Side-chain changes in a nanobody against a spider mite prefoldin subunit

The target, probable prefoldin subunit 6 from Tetranychidae: MESKNMSTKLADEIAKFNNLQKEYQKVCTTHQQLDEQLNENKIVKQEFDLLDESSAVYKLIGPALIKQELKEAKDNVQNRIKYISTEMKKQEELLKRIEKQQLEQKEVIGKLQKQG

The starting nanobody: QVQLVESGGGVVQPGRSLRLSCAASGSNLSIGMMGWYRQAPGKQRELVASINIIGEPTNYADSVKGRFTISRDNSKNTMYLQMNSLKPEDTAVYYCYAGRMKKLGDYFIPVKPYWGQGTQVTVSS

This is the structural model for those sequences.
Amino acid sequence: MESKNMSTKLADEIAKFNNLQKEYQKVCTTHQQLDEQLNENKIVKQEFDLLDESSAVYKLIGPALIKQELKEAKDNVQNRIKYISTEMKKQEELLKRIEKQQLEQKEVIGKLQKQG
Amino acid sequence: QVQLVESGGGVVQPGRSLRLSCAASGSNLSIGMMGWYRQAPGKQRELVASINIIGEPTNYADSVKGRFTISRDNSKNTMYLQMNSLKPEDTAVYYCYAGRMKKLGDYFIPVKPYWGQGTQVTVSS
Repeated sequence: MESKNMSTKLADEIAKFNNLQKEYQKVCTTHQQLDEQLNENKIVKQEFDLLDESSAVYKLIGPALIKQELKEAKDNVQNRIKYISTEMKKQEELLKRIEKQQLEQKEVIGKLQKQG
Repeated sequence: QVQLVESGGGVVQPGRSLRLSCAASGSNLSIGMMGWYRQAPGKQRELVASINIIGEPTNYADSVKGRFTISRDNSKNTMYLQMNSLKPEDTAVYYCYAGRMKKLGDYFIPVKPYWGQGTQVTVSS
């Protein structure tokens, strides 16, 4: 009975650690996807900055290419860059929190293994 | 690459009609706008007519309005110029062109068009 209770408790704490590891990988994947989107939008911004003010820019809306004002297109891309950068920072803060939780859980597991 | 091949040119009398064709072929058909230019001897190349990707005409030169009609058949990737009531002033080499769009994220910008080799139209008595 005591051996079974300690074994169940250890297994529960290992499952928590494994779930933290899964969550860490999800956040890393999300961060990488955001970084790719950030780089894509930075390239678009660089290309827009090379256009003169008379250049035509279009957006596909439904089946049609609709002319856009260059200034508005630049602003939209810049706002997108700001949004993605903010989201990446949130993911970085989450990674730090999960790392701390993993270290704490590792200590809990270590103590339970010594008691057994 | 896109290749544009014009046909339908020739020698006709004033008041007659011709229909020019421009067949587009190639592996990467990111063509948006298409159109016809013409160049008479000793003159600069001028826009005659243009048409968007969904088949709506977008421009006609003032000198051809009411006489020329641009159209396109998306099933054949072919653009047409119906030229009615031809005048000697219409004598020129007619070039088709296809505009390309470069995708930048969810935006597009026009880039250099493709040009055909041209077809001669001569209107004389």

The site combines two target helices, one carrying V44, E47 and F48 and the other A73, V77 and R80, with strands that include V57, Y58, K59 and L65. The nanobody starts by engaging it through CDR3. Binder L104, Y107 and I109 cover the hydrophobic patch around target F48 and V57, while binder F108 pairs its backbone with target Y58. Binder K102 forms a salt bridge with target E47, and binder D106 with target K59 and R80.

Numbering is sequential along each chain, not by an antibody scheme. Every change is made in the binder, and each variant is built from and compared with the best design so far. All structures and binding effects are computed, not measured, and may be mistaken.

What follows from P57G in CDR2 with G105L in CDR3?

Prediction: Binding is improved, and both changes are kept. Glycine 105 only grazed target V44, whereas leucine lies against E40, N41 and V44 on that helix. Position 57 makes no lasting contact either way, though nearby binder I54 now meets target L65. This variant alone cannot divide the credit.

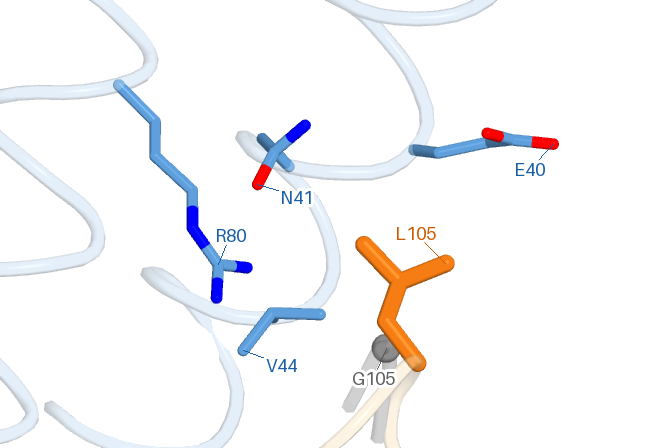
G105L beside target E40, N41, V44 and R80, with the old side chain gray, the new one orange and target residues blue. Only one of the repeated predictions is pictured each time, with dashes for its possible hydrogen bonds; only those that persist from model to model count as bonds in the text.

What does L105G do by itself?

Prediction: Binding is reduced, and leucine stays. Without its contacts to target E40, N41 and V44, the binder has no reliable placement. A side chain here appears to anchor CDR3 to the helix.

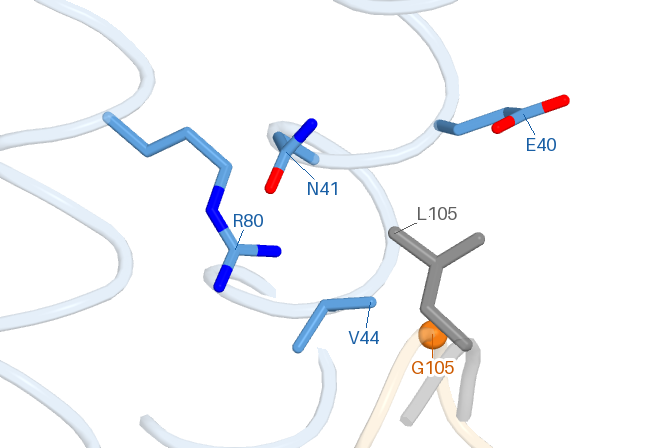
L105G with target E40, N41, V44 and R80.

How does Y107M in CDR3 fare?

Prediction: The change reduces binding and is dropped. Tyrosine contacts target F48, K59, A73 and V77 and hydrogen-bonds to N76; with methionine, no dependable complex emerges. A flexible chain probably cannot replace the broad ring and its hydroxyl.

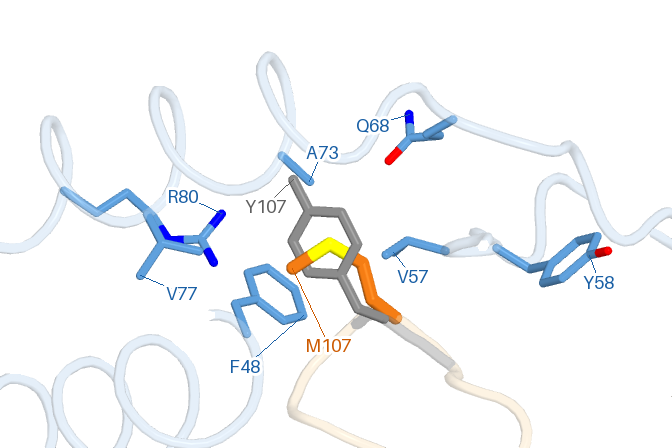
Y107M among target F48, V57, Y58, A73, V77 and R80.

What happens with L105K?

Prediction: Binding is about unchanged, so leucine remains. Lysine gives up target V44 but still rests against N41, forms a salt bridge with E40 and hydrogen-bonds to Q37. This partly polar surface seems to accept either of these long side chains.

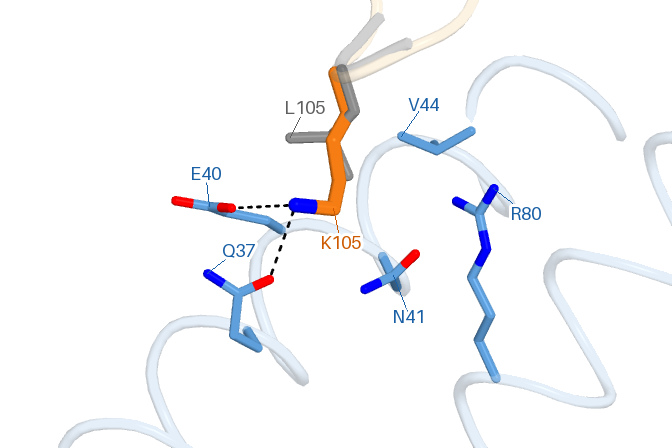
L105K near target Q37, E40, N41 and V44.

What comes of S30N in CDR1, N52V in CDR2 and I109V in CDR3?

Prediction: Together they leave binding essentially unchanged, and none is kept. Positions 30 and 52 have no persistent target contact before or after. Valine 109 touches target L51 and V57 as isoleucine did, suggesting that the smaller hydrophobic group suffices.

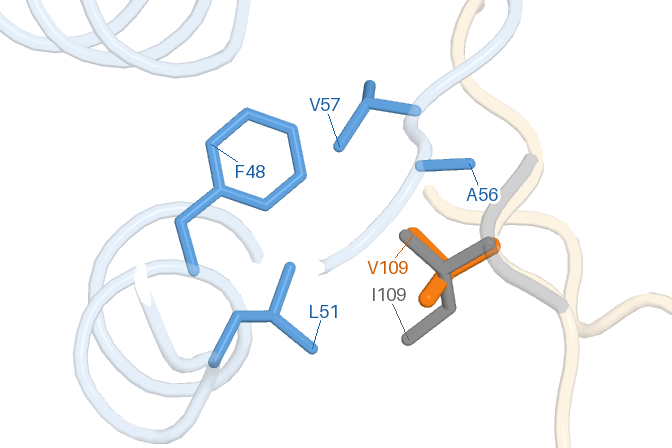
I109V beside target F48, L51, A56 and V57.

What is the effect of D106Q in CDR3?

Prediction: Binding stays about level, and aspartate is retained. Glutamine still leans on target K59 but loses the salt bridges to K59 and R80, and binder Y107 loses contact with K59. The bridges may be worth little, as is common where water competes for charges.

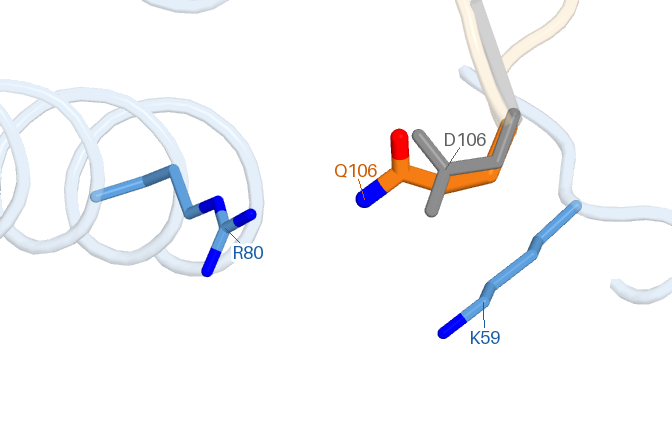
D106Q with target K59 and R80.

How do L105K, Y107W and F108V work together in CDR3?

Prediction: Binding is reduced, no convincing pose is found, and the set is discarded. Lysine 105 was tolerated alone, which points toward the other changes. Tryptophan may crowd the tyrosine's place near target F48, or valine may poorly replace phenylalanine against target L65.

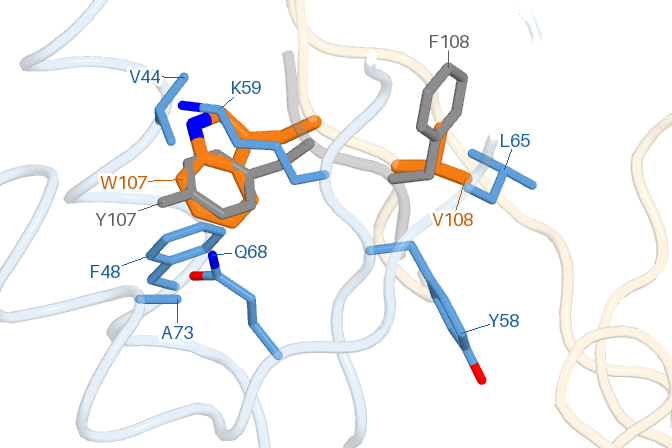
Y107W and F108V amid target V44, F48, Y58, K59, L65 and A73.

And D106N?

Prediction: Binding is again about unchanged, and the change is not adopted. Asparagine gives up the salt bridges and only brushes target Y58, K59 and L60, while binder M101 gains contact with target L65. A second neutral replacement suggests that the charge is dispensable.

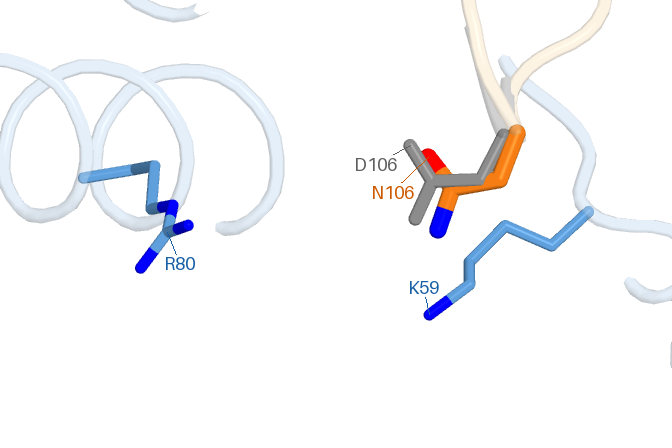
D106N with target K59 and R80.

What results from G55A in CDR2 with L104I and Y107K in CDR3?

Prediction: Binding is greatly reduced, the binder's position becomes uncertain, and all are rejected. Glycine 55 skimmed target L60 and P63 to L65, and leucine 104 lay against target V44, E47 and F48. Lysine 107 would bring charge to a largely hydrophobic patch near target K59 and R80, a plausible but unisolated cause.

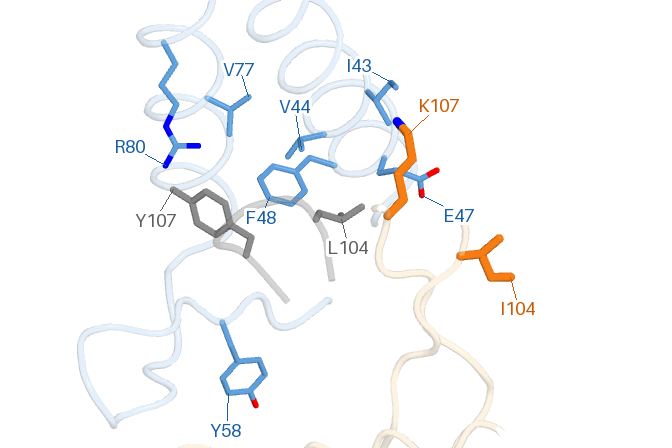
Y107K and L104I, laid onto the earlier design's pose, near target V44, E47, F48, V77 and R80.

What about N28T and M33I in CDR1 with P110L in CDR3?

Prediction: The combination improves binding and is carried forward. Proline 110 lay against target Y58; leucine contacts target A56 and forms a backbone hydrogen bond with it, plausibly using the amide hydrogen that proline lacks. Positions 28 and 33 stay clear of the target. In CDR2, N52 and G57 now hydrogen-bond to the backbone of target P63, and N52 meets target L65. No single change can claim the gain.

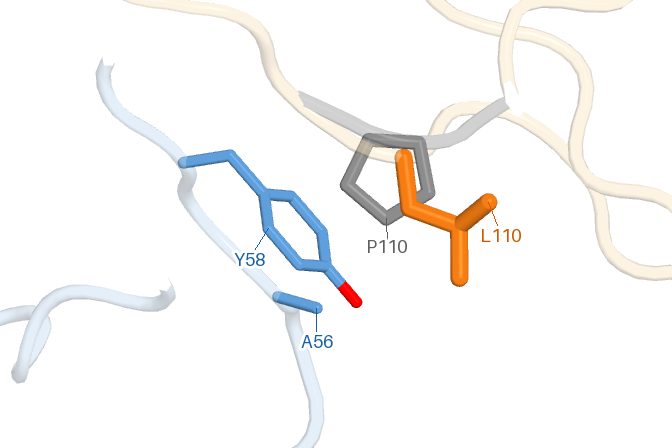
P110L beside target A56 and Y58.

Where do D106G and Y107D lead?

Prediction: Binding is sharply reduced, and neither is kept. The binder shifts. Glycine 106 loses the salt bridges, and aspartate 107 trades the ring's contacts for a backbone bond to target L60. Binder F108 takes over target F48, V57 and V77, while CDR2 loses its bonds to target P63. Since position 106 tolerated neutral residues, the missing ring is the likelier cause, though glycine may also loosen the loop.

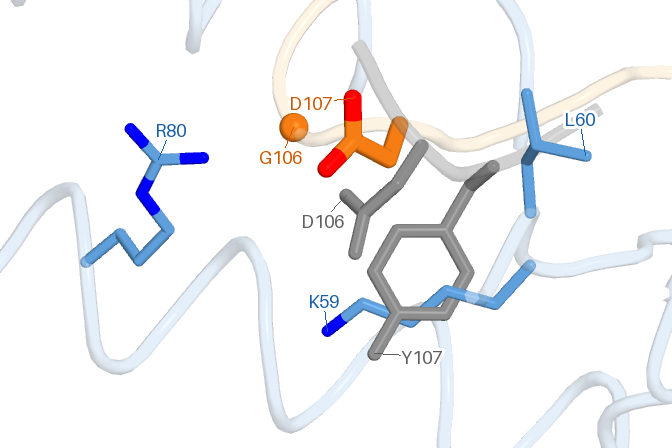
Y107D and D106G near target K59, L60 and R80, with the old binder laid onto the new pose.

What does G55T do in CDR2?

Prediction: Binding is greatly reduced, so glycine stays. Threonine loses glycine's light touch on target L60 and P63, and binder N52 and G57 lose their bonds to P63, although binder D106 gains a backbone bond to L60. The loop may need a shape that glycine adopts most easily.

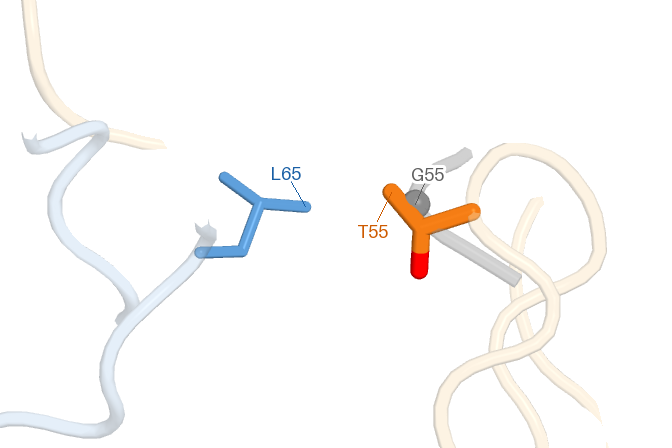
G55T near target L65, with the old binder laid onto the new pose.

How does G55Y compare with glycine?

Prediction: Binding is reduced, less severely than with threonine, and the change is dropped. The ring settles against target L60, P63 and L65, and binder D106 again bonds to L60, but the same CDR2 bonds to P63 disappear. The added packing seems to repay only part of that loss.

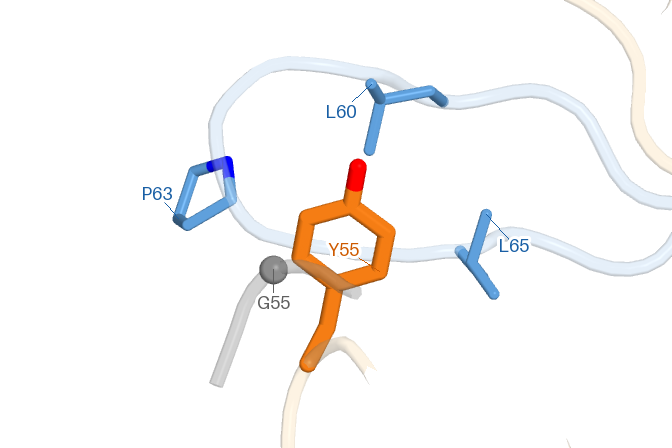
G55Y with target L60, P63 and L65.

What is the result of G57M in the same loop?

Prediction: Methionine reduces binding and is set aside. Position 57 loses its backbone bond to target P63 and gains nothing, and binder N52 also lets go of P63. Glycine probably permits the close approach these bonds require.

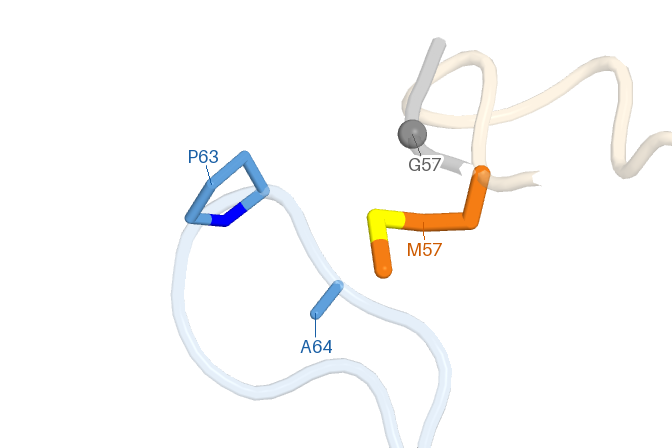
G57M near target P63 and A64.

What happens with L110V in CDR3?

Prediction: Binding is improved, and valine is kept. It preserves the backbone bond to target A56 while giving up leucine's packing there. Binder I33 now reaches target Y58, and binder V111 contacts target L51 and hydrogen-bonds through its backbone to target S55. Valine's compact, strand-favoring shape may let its neighbors settle closer.

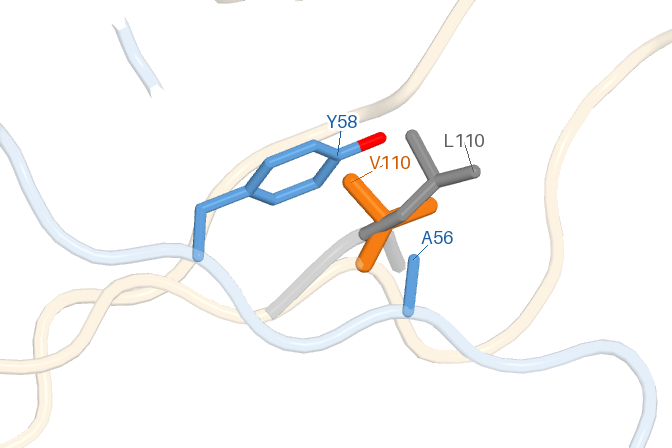
L110V beside target A56 and Y58.

How do K103R and V110L fare in CDR3?

Prediction: The pair reduces binding and is not kept. Neither residue at 103 holds onto the target. Leucine 110 keeps the bond to target A56, but the contacts of binder I33 and V111 vanish, despite added packing of binder D106 against target K59. This mirrors the previous variant and implicates leucine.

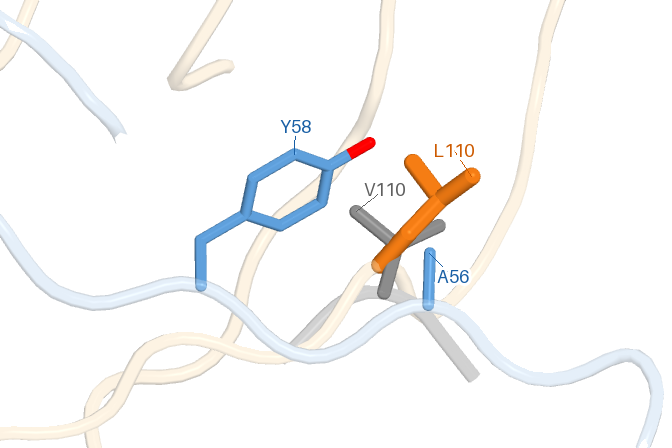
V110L beside target A56 and Y58.

What follows from I33L, L105S and V111F?

Prediction: Binding is greatly reduced, with no trustworthy pose, and the set is rejected. Each replaced residue had a target partner: Y58 for I33, the E40 to V44 stretch for L105, and L51 and S55 for V111. Serine may be too short, as glycine was, and phenylalanine too bulky, but their effects cannot be separated.

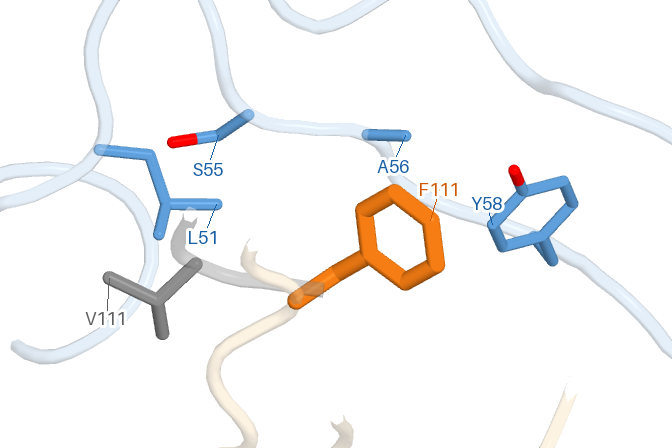
V111F, laid onto the earlier design's pose, near target L51, S55, A56 and Y58.

What comes of E56G in CDR2 with V110L?

Prediction: Binding is strongly reduced, and neither change is kept. Leucine again retains the bond to target A56 while binder V111 loses its contacts. Position 56 no longer grazes target P63, and binder I54 leaves target L65. A run of glycines from 55 to 57 may make CDR2 too mobile, although E56G is not tested alone.

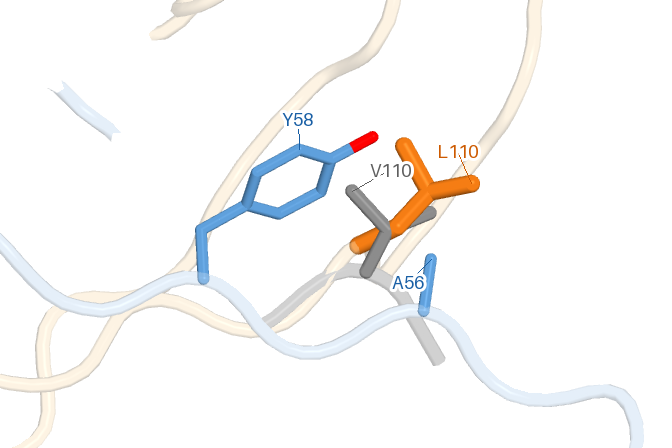
V110L with target A56 and Y58.

The best design overall is the L110V variant, carrying N28T, M33I, P57G, G105L and P110V relative to the start. Its predicted binding is greatly improved, and its interface is modelled with confidence.

Its sequence: QVQLVESGGGVVQPGRSLRLSCAASGSTLSIGIMGWYRQAPGKQRELVASINIIGEGTNYADSVKGRFTISRDNSKNTMYLQMNSLKPEDTAVYYCYAGRMKKLLDYFIVVKPYWGQGTQVTVSS

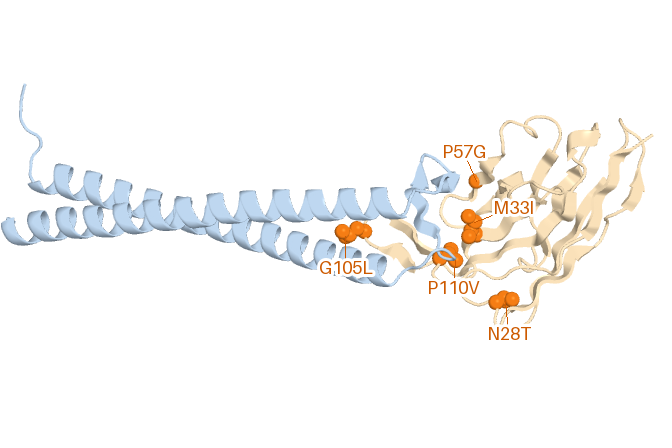
The final complex, with the target pale blue, the binder pale orange and side chains that differ from the start as orange spheres.

The predictions favor a CDR3 that covers the target's hydrophobic patch and pairs with its strand. Binder Y107 sits against target F48, V57 and A73, flanked by L104 and a branched hydrophobic residue at 109. Position 105 favors a long side chain, leucine or lysine, toward target E40 and N41. Binder F108 and V110 supply backbone bonds to target Y58 and A56, with valine preferred over leucine at 110 and V111 reaching target L51. In CDR2, glycines at 55 and 57 appear to support the bonds to target P63, while the charge at 106 in CDR3 seems optional. The predictions argue against replacing Y107, stripping the side chain from 105, or enlarging either of those glycines, even when a larger residue adds contacts.